Side-chain swaps in a nanobody against a Rhodococcus antibiotic biosynthesis monooxygenase

The surface covered by the nanobody on its target, an antibiotic biosynthesis monooxygenase from an unclassified Rhodococcus, spanned strand, helix and loop residues and mixed aromatic side chains with charged ones.

Target sequence: MTATNTTIGYIVFHYPTQGRTSDLTHRVETAVAALRSTSGCITADSWVTPDDDAVVATGRWQSEEALEASFATCREQGVDFHFDERERQPRRTFKLRPTTHSDCP

Starting nanobody: EVQLVESGGGLVQPGGSLRLSCVGSGRNFGLYWMGWYRQAPGQEPEFLARIWGGRFIEYADSVKGRFTISRDLAKSTVYLQMDYLKPEDTAVYYCNAQDELTLGEAWGQGTQVTVSS

Predicted starting complex, target first:
Amino acid sequence: MTATNTTIGYIVFHYPTQGRTSDLTHRVETAVAALRSTSGCITADSWVTPDDDAVVATGRWQSEEALEASFATCREQGVDFHFDERERQPRRTFKLRPTTHSDCP
Amino acid sequence: EVQLVESGGGLVQPGGSLRLSCVGSGRNFGLYWMGWYRQAPGQEPEFLARIWGGRFIEYADSVKGRFTISRDLAKSTVYLQMDYLKPEDTAVYYCNAQDELTLGEAWGQGTQVTVSS
């Protein structure tokens, strides 16, 4: 079995302060839209978990370098990634490598 | 993307104190985990403390109660106050920043702390 890892997955959990899920979701949606427009971003999407416990961003990039460049570009453009009173705890962020058995019809 | 410069190291007697500073450059400094590590010759690097957002602080058990991490977000600076220093604290001390969104890291060049009579 040969694994070729040229793409990188990405997931970040944001934990909204009680009553701030809508505000946080709008910010994450705006950030995801901006990231989606950058070179090297394959996909970027946002989600809310059941019971509004987390606002999640997911994505795939052509490379780790491309992912880092996308965030740098968006920060330069003024996209809001700030941690503030909308979030109750630190984000959890994962970079992910593909697997060879990830089938879901 | 972020550059870090440590200062405040030096020679100190056992039982003494030092305050290390780490000045960061770059936009969005408040989005980084800022931390301190040390390495003595022939040893593995040792985590000491980290801080994020001015509210979330972690310490290694080996320094808890003697070392205090803090930050000044307006000055893009993180500090390590080291009290009751022992010869065993002799090492090069490194500042670290980790971008909590990309997980990218930056390291300072280190500052020498020597605890000796």
């Amino acid at each position: 079995m040969t694994a070729t890892n040229t793409t990188i997955g990405y997931i970040v959990f944001h934990y909204p302060t009680q009553g701030r899920t809508s505000d946080l979701t709008h910010r994450v949606e705006t950030a995801v839209a901006a990231l989606r427009s950058t070179s090297g971003c394959i996909t970027a999407d946002s989600w809310v978990t059941p019971d509004d416990d987390a606002v999640v961003a997911t994505g795939r990039w052509q490379s780790e370098e491309a992912l880092e460049a996308s965030f740098a570009t968006c920060r330069e453009q003024g996209v809001d990634f700030h941690f503030d009173e909308r979030e109750r705890q630190p984000r959890r962020t994962f970079k992910l490598r593909p697997t060879t058995h990830s089938d879901c019809p | 993307e972020v550059q870090l410069v440590e200062s405040g190291g030096g020679l100190v007697q056992p039982g003494g104190s030092l305050r290390l500073s780490c000045v960061g450059s770059g936009r969005n400094f408040g989005l980084y985990w800022m931390g301190w590590y040390r390495q003595a010759p022939g040893q593995e690097p040792e985590f000491l403390a980290r801080i994020w957002g001015g509210r979330f602080i972690e310490y290694a058990d080996s320094v808890k109660g003697r070392f205090t991490i803090s930050r000044d977000l307006a000055k893009s600076t993180v500090y390590l106050q080291m009290d009751y220093l022992k010869p065993e604290d002799t090492a090069v001390y490194y500042c670290n920043a980790q971008d909590e969104l990309t997980l990218g890291e930056a390291w300072g060049q280190g500052t020498q702390v020597t605890v000796s009579s």

Nothing was measured in a laboratory; all structures and outcomes were computed. Each step was made on, and compared with, the working design, the best obtained up to then. Numbering is sequential along each chain, not by an antibody scheme. Swapped residues belong to the binder, and their contact partners to the target.

Step 1 combined Y32->L, F56->D and T102->N. Y32 had grazed target R75, F56 had rested on F83, Q89 and P90, and T102 had touched L67 and F71 and made a backbone hydrogen bond to K95. Applied to the starting design, the swaps were predicted to disfavor binding strongly. No reliable pose emerged; replacing a ring with a charge beside F83 and P90 may have contributed.

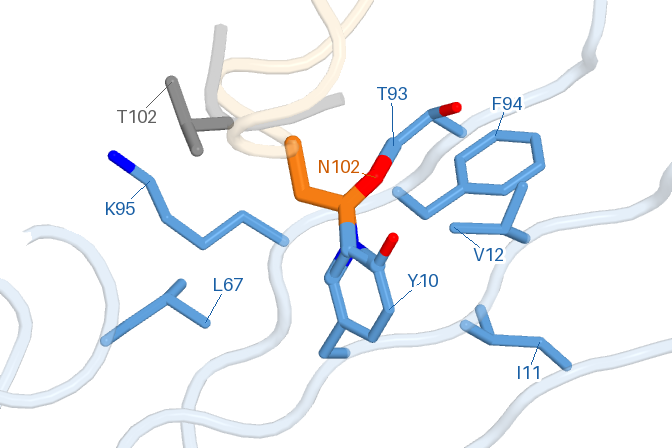
T102->N near target L67 and K95, with the old side chain gray, the new one orange and target residues blue. Here and below, any dashes link polar atoms that lie close in one sampled model; some don't hold up in repeat predictions, and the text doesn't count them.

Step 2 paired W52->Y with D99->G. W52 had lain against target F83 and P90, and D99 had formed a salt bridge with R75. For this variant, binding was expected to decrease. The complex could not be modelled with confidence. Removal of the bridging carboxylate was a plausible cause, though never tested alone.

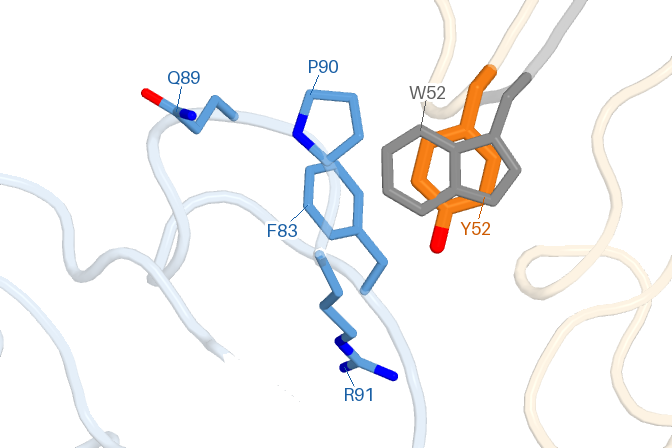
W52->Y near target F83 and P90.

Step 3 made E100->D in CDR3. E100 had packed against target R91, formed a salt bridge with it and made a backbone hydrogen bond to T93. This swap within the binding region was predicted to favor binding and was kept. D100 gave up the packing but preserved the polar links, suggesting that a shorter, less flexible acid held the same bridge at lower cost.

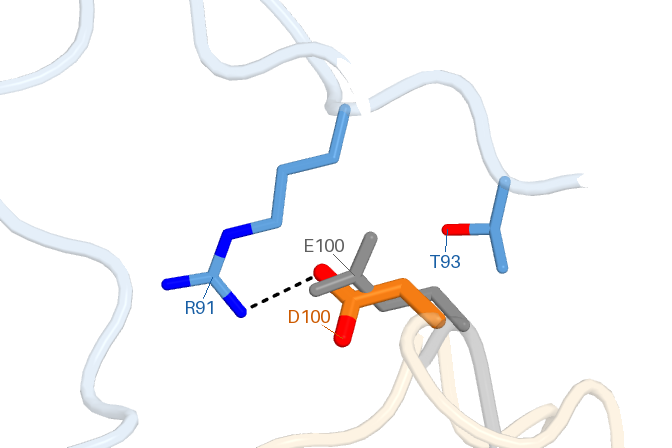
E100->D beside target R91 and T93.

Step 4 introduced R27->N, N28->Q and T102->Y. Binder R27 had formed a salt bridge with target E76, N28 had touched R75, and T102 had met L67, F71 and K95. Relative to the working design, the swaps seemed to disfavor modelled complex formation greatly. No dependable pose was found. As in step 1, a larger residue at 102 may have fitted poorly, but its role was not isolated.

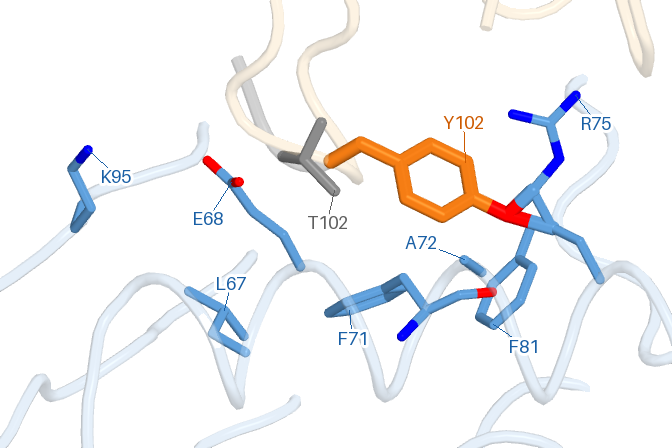
T102->Y among target L67, F71 and K95.

Step 5 tried R27->Y, N28->Y and R55->L. The first two positions had contacted target E76 and R75, and R55 had hydrogen-bonded to the E87 backbone. Put simply, this binder was predicted to stick less tightly. Both tyrosines only brushed R75 and L55 found no lasting partner, so polar links were apparently traded for little.

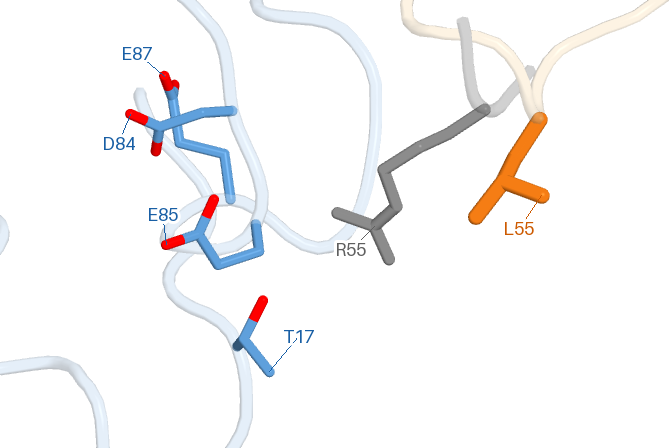
R55->L near target D84, E85 and E87.

Step 6 joined W52->Y to L101->Y. W52 had covered target F83, Q89, P90 and R91, while L101 had touched F71 and F81 and made a backbone hydrogen bond to Y10. With these swaps, predicted binding improved, and both were carried forward. Y52 retained F83 and P90. Y101 kept the leucine's contacts, reached V12, H14 and R91, and hydrogen-bonded to the latter two; binder T102 also gained target E68. Tyrosine probably filled a partly polar pocket more fully, although the swaps were not separated.

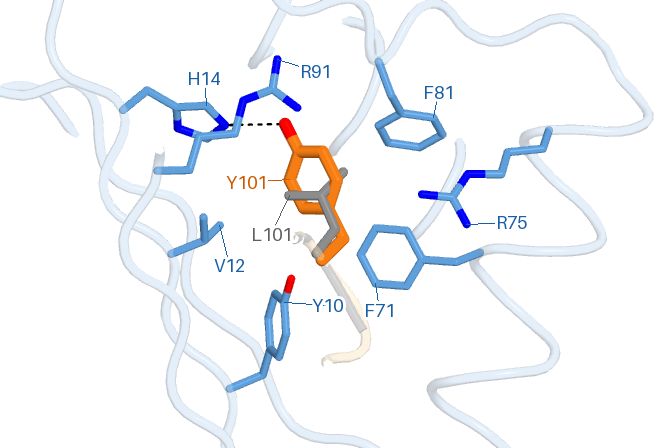
L101->Y among target V12, H14, F71, F81 and R91.

Step 7 comprised Y32->S, D100->E and L103->R. Y32 had skimmed target R75, D100 had held R91 and T93, and L103 had leaned on T93 and K95. Applied to the working design, the set was computed to disfavor binding strongly. S32 made no stable contact, E100 regained its packing on R91, and R103 touched only K95. Reversing step 3 and placing a positive charge beside a lysine could both have hurt.

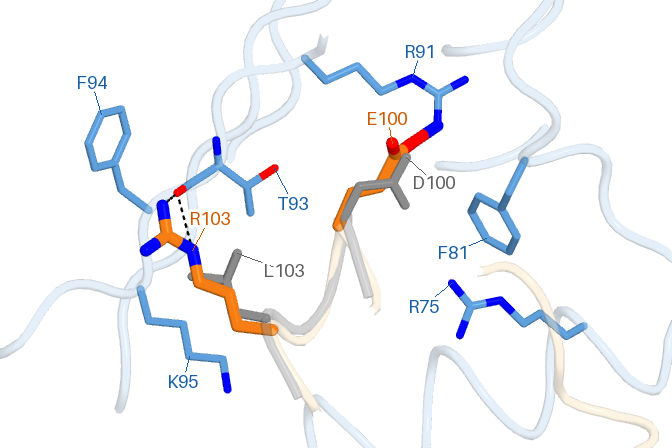
D100->E and L103->R near target R91, T93 and K95.

Step 8 made G30->W at a CDR1 position with no persistent target contact. For this variant, binding was expected to stay about level, and it was not kept. W30 settled against target F81 and H82, but the added contact brought no evident benefit.

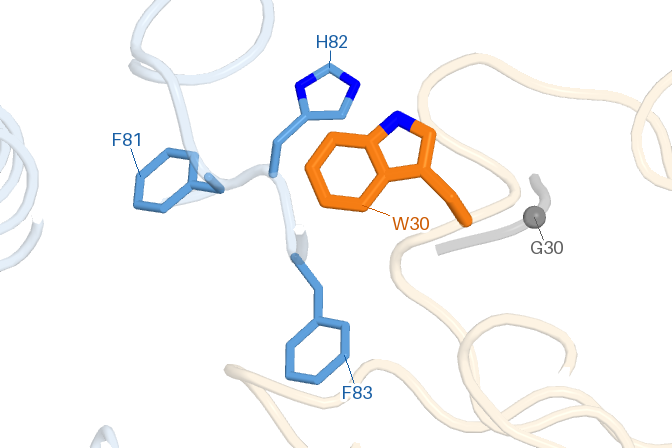
G30->W near target F81, H82 and F83.

Step 9 made Y52->M in CDR2, where the ring had met target F83 and P90. This swap within the binding region was predicted to disfavor binding. M52 reached only F83, and binder R55 lost its bond to target E87. A broad ring probably spanned F83 and P90 better than a flexible chain.

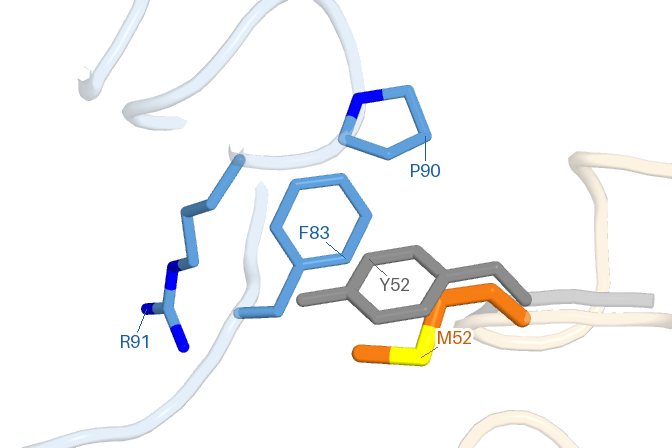
Y52->M beside target F83, P90 and R91.

Step 10 combined F29->S and G30->W, at positions that had not steadily engaged the target. Relative to the working design, the pair seemed to leave modelled complex formation unaffected and was set aside. Neither new residue found a partner. Binder R55 again lost target E87, suggesting that this bond was dispensable.

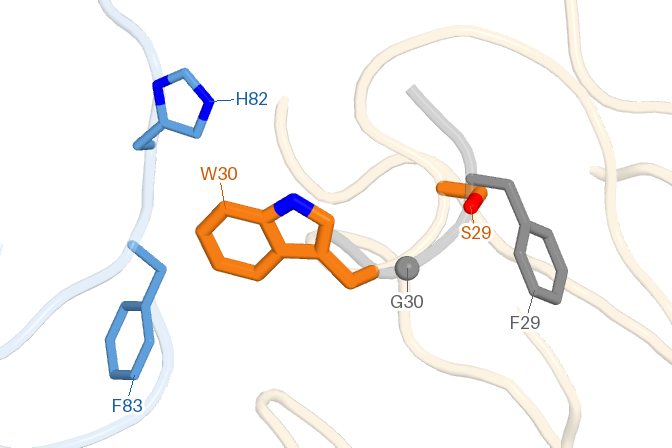
G30->W and F29->S with target H82 and F83.

Step 11 paired F56->W with L103->W. F56 had lain across target F83, R88, Q89 and P90, and L103 against T93 and K95. Put simply, the binder was predicted to stick far less tightly. Both tryptophans kept those partners, W103 added F94, and binder R55 lost target E87. These contacts did not explain so large a drop.

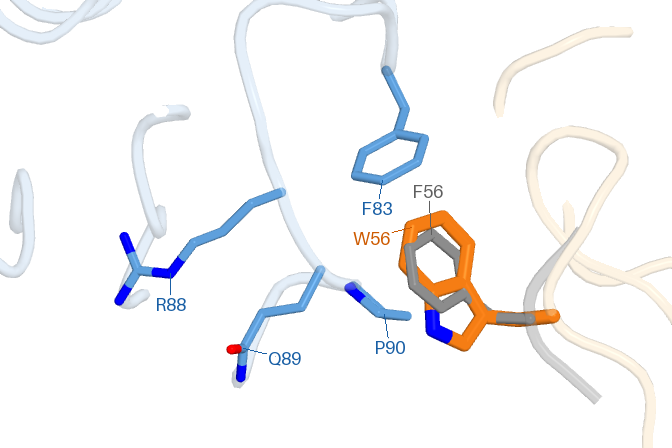
F56->W against target F83, R88, Q89 and P90.

Step 12 made Y101->D, replacing the ring that had sat among target V12, H14, F71, F81 and R91. With this swap, predicted binding weakened sharply. D101 kept F71 and the backbone bond to Y10 and formed salt bridges with R75 and R91. Charge pairing apparently could not make up for the lost packing and hydrogen bonds.

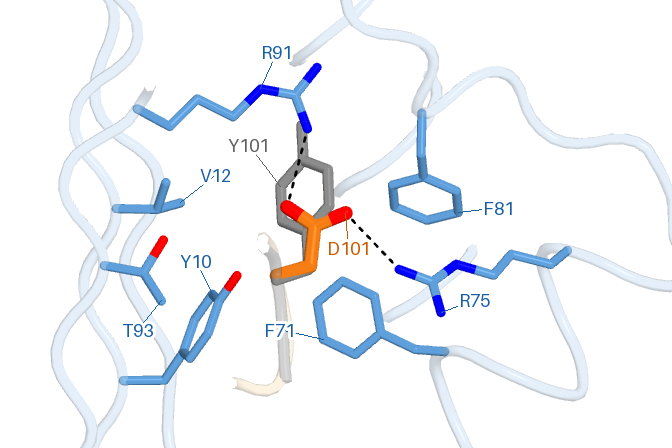
Y101->D among target F71, R75, F81 and R91.

Step 13 altered CDR1 with G30->W, L31->F and Y32->M. G30 had lacked a partner, L31 had touched target H82, and Y32 had grazed R75. Applied to the working design, the swaps were predicted to favor binding, and all were kept. W30 lay on R75 and M32 on F83, while F31 made no lasting contact and binder R55 lost target E87. Since G30->W alone had been neutral, the gain probably required at least one neighboring swap, perhaps through a repositioned loop.

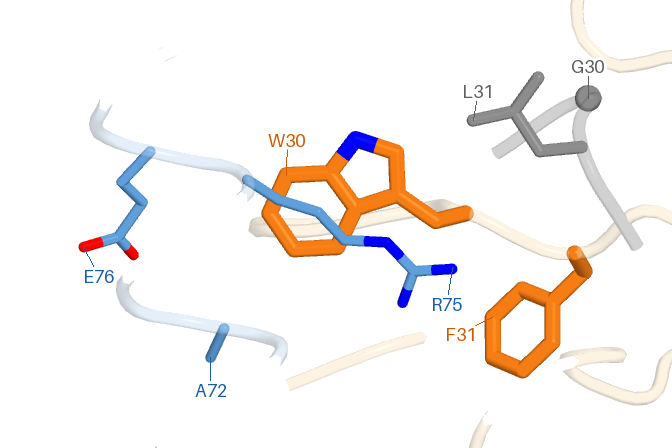
L31->F and G30->W near target A72, R75 and E76, with the old binder laid onto the new pose.

Step 14 introduced F56->M, D100->Y and Y101->N. F56 had covered the target loop around P90, D100 had bridged to R91, and Y101 had filled its pocket, now hydrogen-bonding to target H14 and R27. For this variant, binding was expected to decrease. M56 kept its partners, Y100 exchanged the salt bridge for contacts with F81, H82, F83 and R91, and N101 bonded to R75 but lost V12, H14, R27 and R91. CDR1 contacts also shifted, and binder Y52 left target F83. The new contacts seemingly fell short of the old.

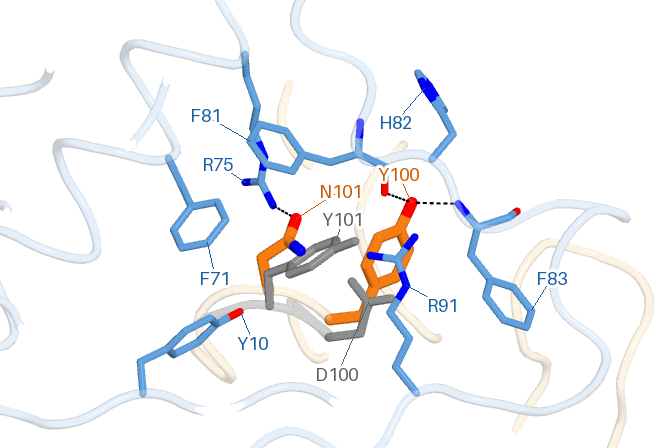
Y101->N and D100->Y among target R75, F81, F83 and R91.

Step 15 made Y101->Q alone, in the same pocket between target V12, H14, F71 and F81. This swap within the binding region was computed to disfavor binding. Q101 kept Y10, F71 and F81 and hydrogen-bonded to R91, but lost target V12, H14 and R27, implying that a polar tip without the ring was insufficient.

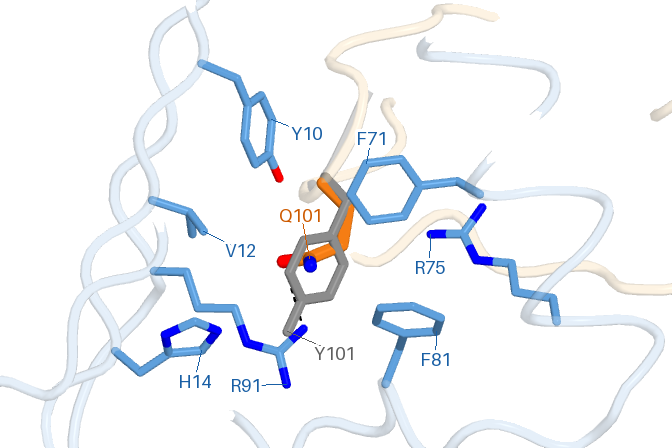
Y101->Q among target V12, H14, F71, F81 and R91.

Step 16 combined N28->R, F56->T and Y101->E. N28 had brushed target E76, F56 had covered F83 and R88 through P90, and Y101 had occupied its pocket. Relative to the working design, the swaps seemed to disfavor modelled complex formation severely. No trustworthy pose resulted, plausibly because two aromatic anchors were removed together.

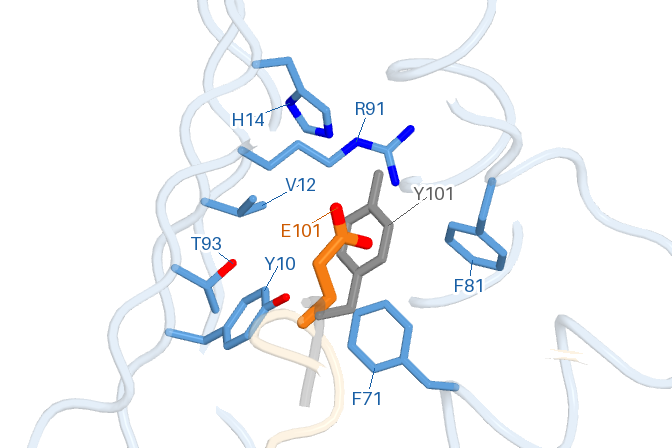
Y101->E near target H14, F71, F81 and R91, with the variant laid onto the earlier design's pose.

Step 17 paired Y52->H with Y101->W. Y52 had spanned target F83 and P90, and Y101 had hydrogen-bonded to target H14 and R27. Put simply, the binder was expected to stick much less tightly. H52 lost P90, while W101 kept the pocket packing and extended it to Y10 but lost those hydrogen bonds. Either loss may have mattered, suggesting that aromatic character alone was not enough.

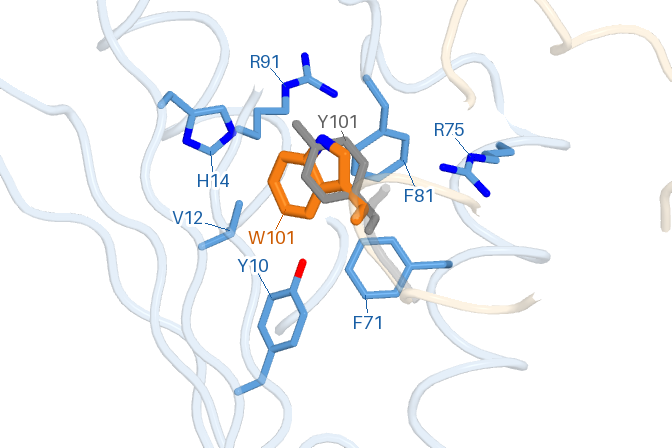
Y101->W among target Y10, H14, F71, F81 and R91.

The best design overall came from step 13 and carried G30->W, L31->F, Y32->M, W52->Y, E100->D and L101->Y. Its predicted binding was far better than that of the starting nanobody, and its interface was modelled with confidence.

Final sequence: EVQLVESGGGLVQPGGSLRLSCVGSGRNFWFMWMGWYRQAPGQEPEFLARIYGGRFIEYADSVKGRFTISRDLAKSTVYLQMDYLKPEDTAVYYCNAQDDYTLGEAWGQGTQVTVSS

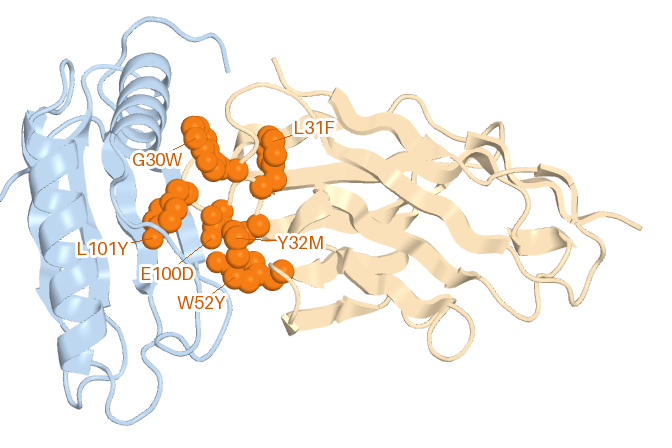
The final complex, with the target pale blue, the binder pale orange and side chains that differ from the start as orange spheres.

The predictions favored a binder anchored by tyrosine at 101, with its ring among target V12, H14, F71, F81 and R91 and its hydroxyl available for hydrogen bonds. Around it, they favored a short acid at 100 facing target R91, and retention of D99 opposite target R75 and of the modestly sized T102 and L103 near target K95. In CDR2, the preferred residues were tyrosine at 52 and phenylalanine at 56, both over target F83 and P90, with binder W33 also on P90. In CDR1, W30 on target R75 and M32 on target F83 were favored as a set with binder F31. The clearest things to avoid were aspartate or glutamine at 101 and methionine at 52. Replacements at 56, 99, 102 and 103 also accompanied weaker predicted binding, although only in combination with other swaps.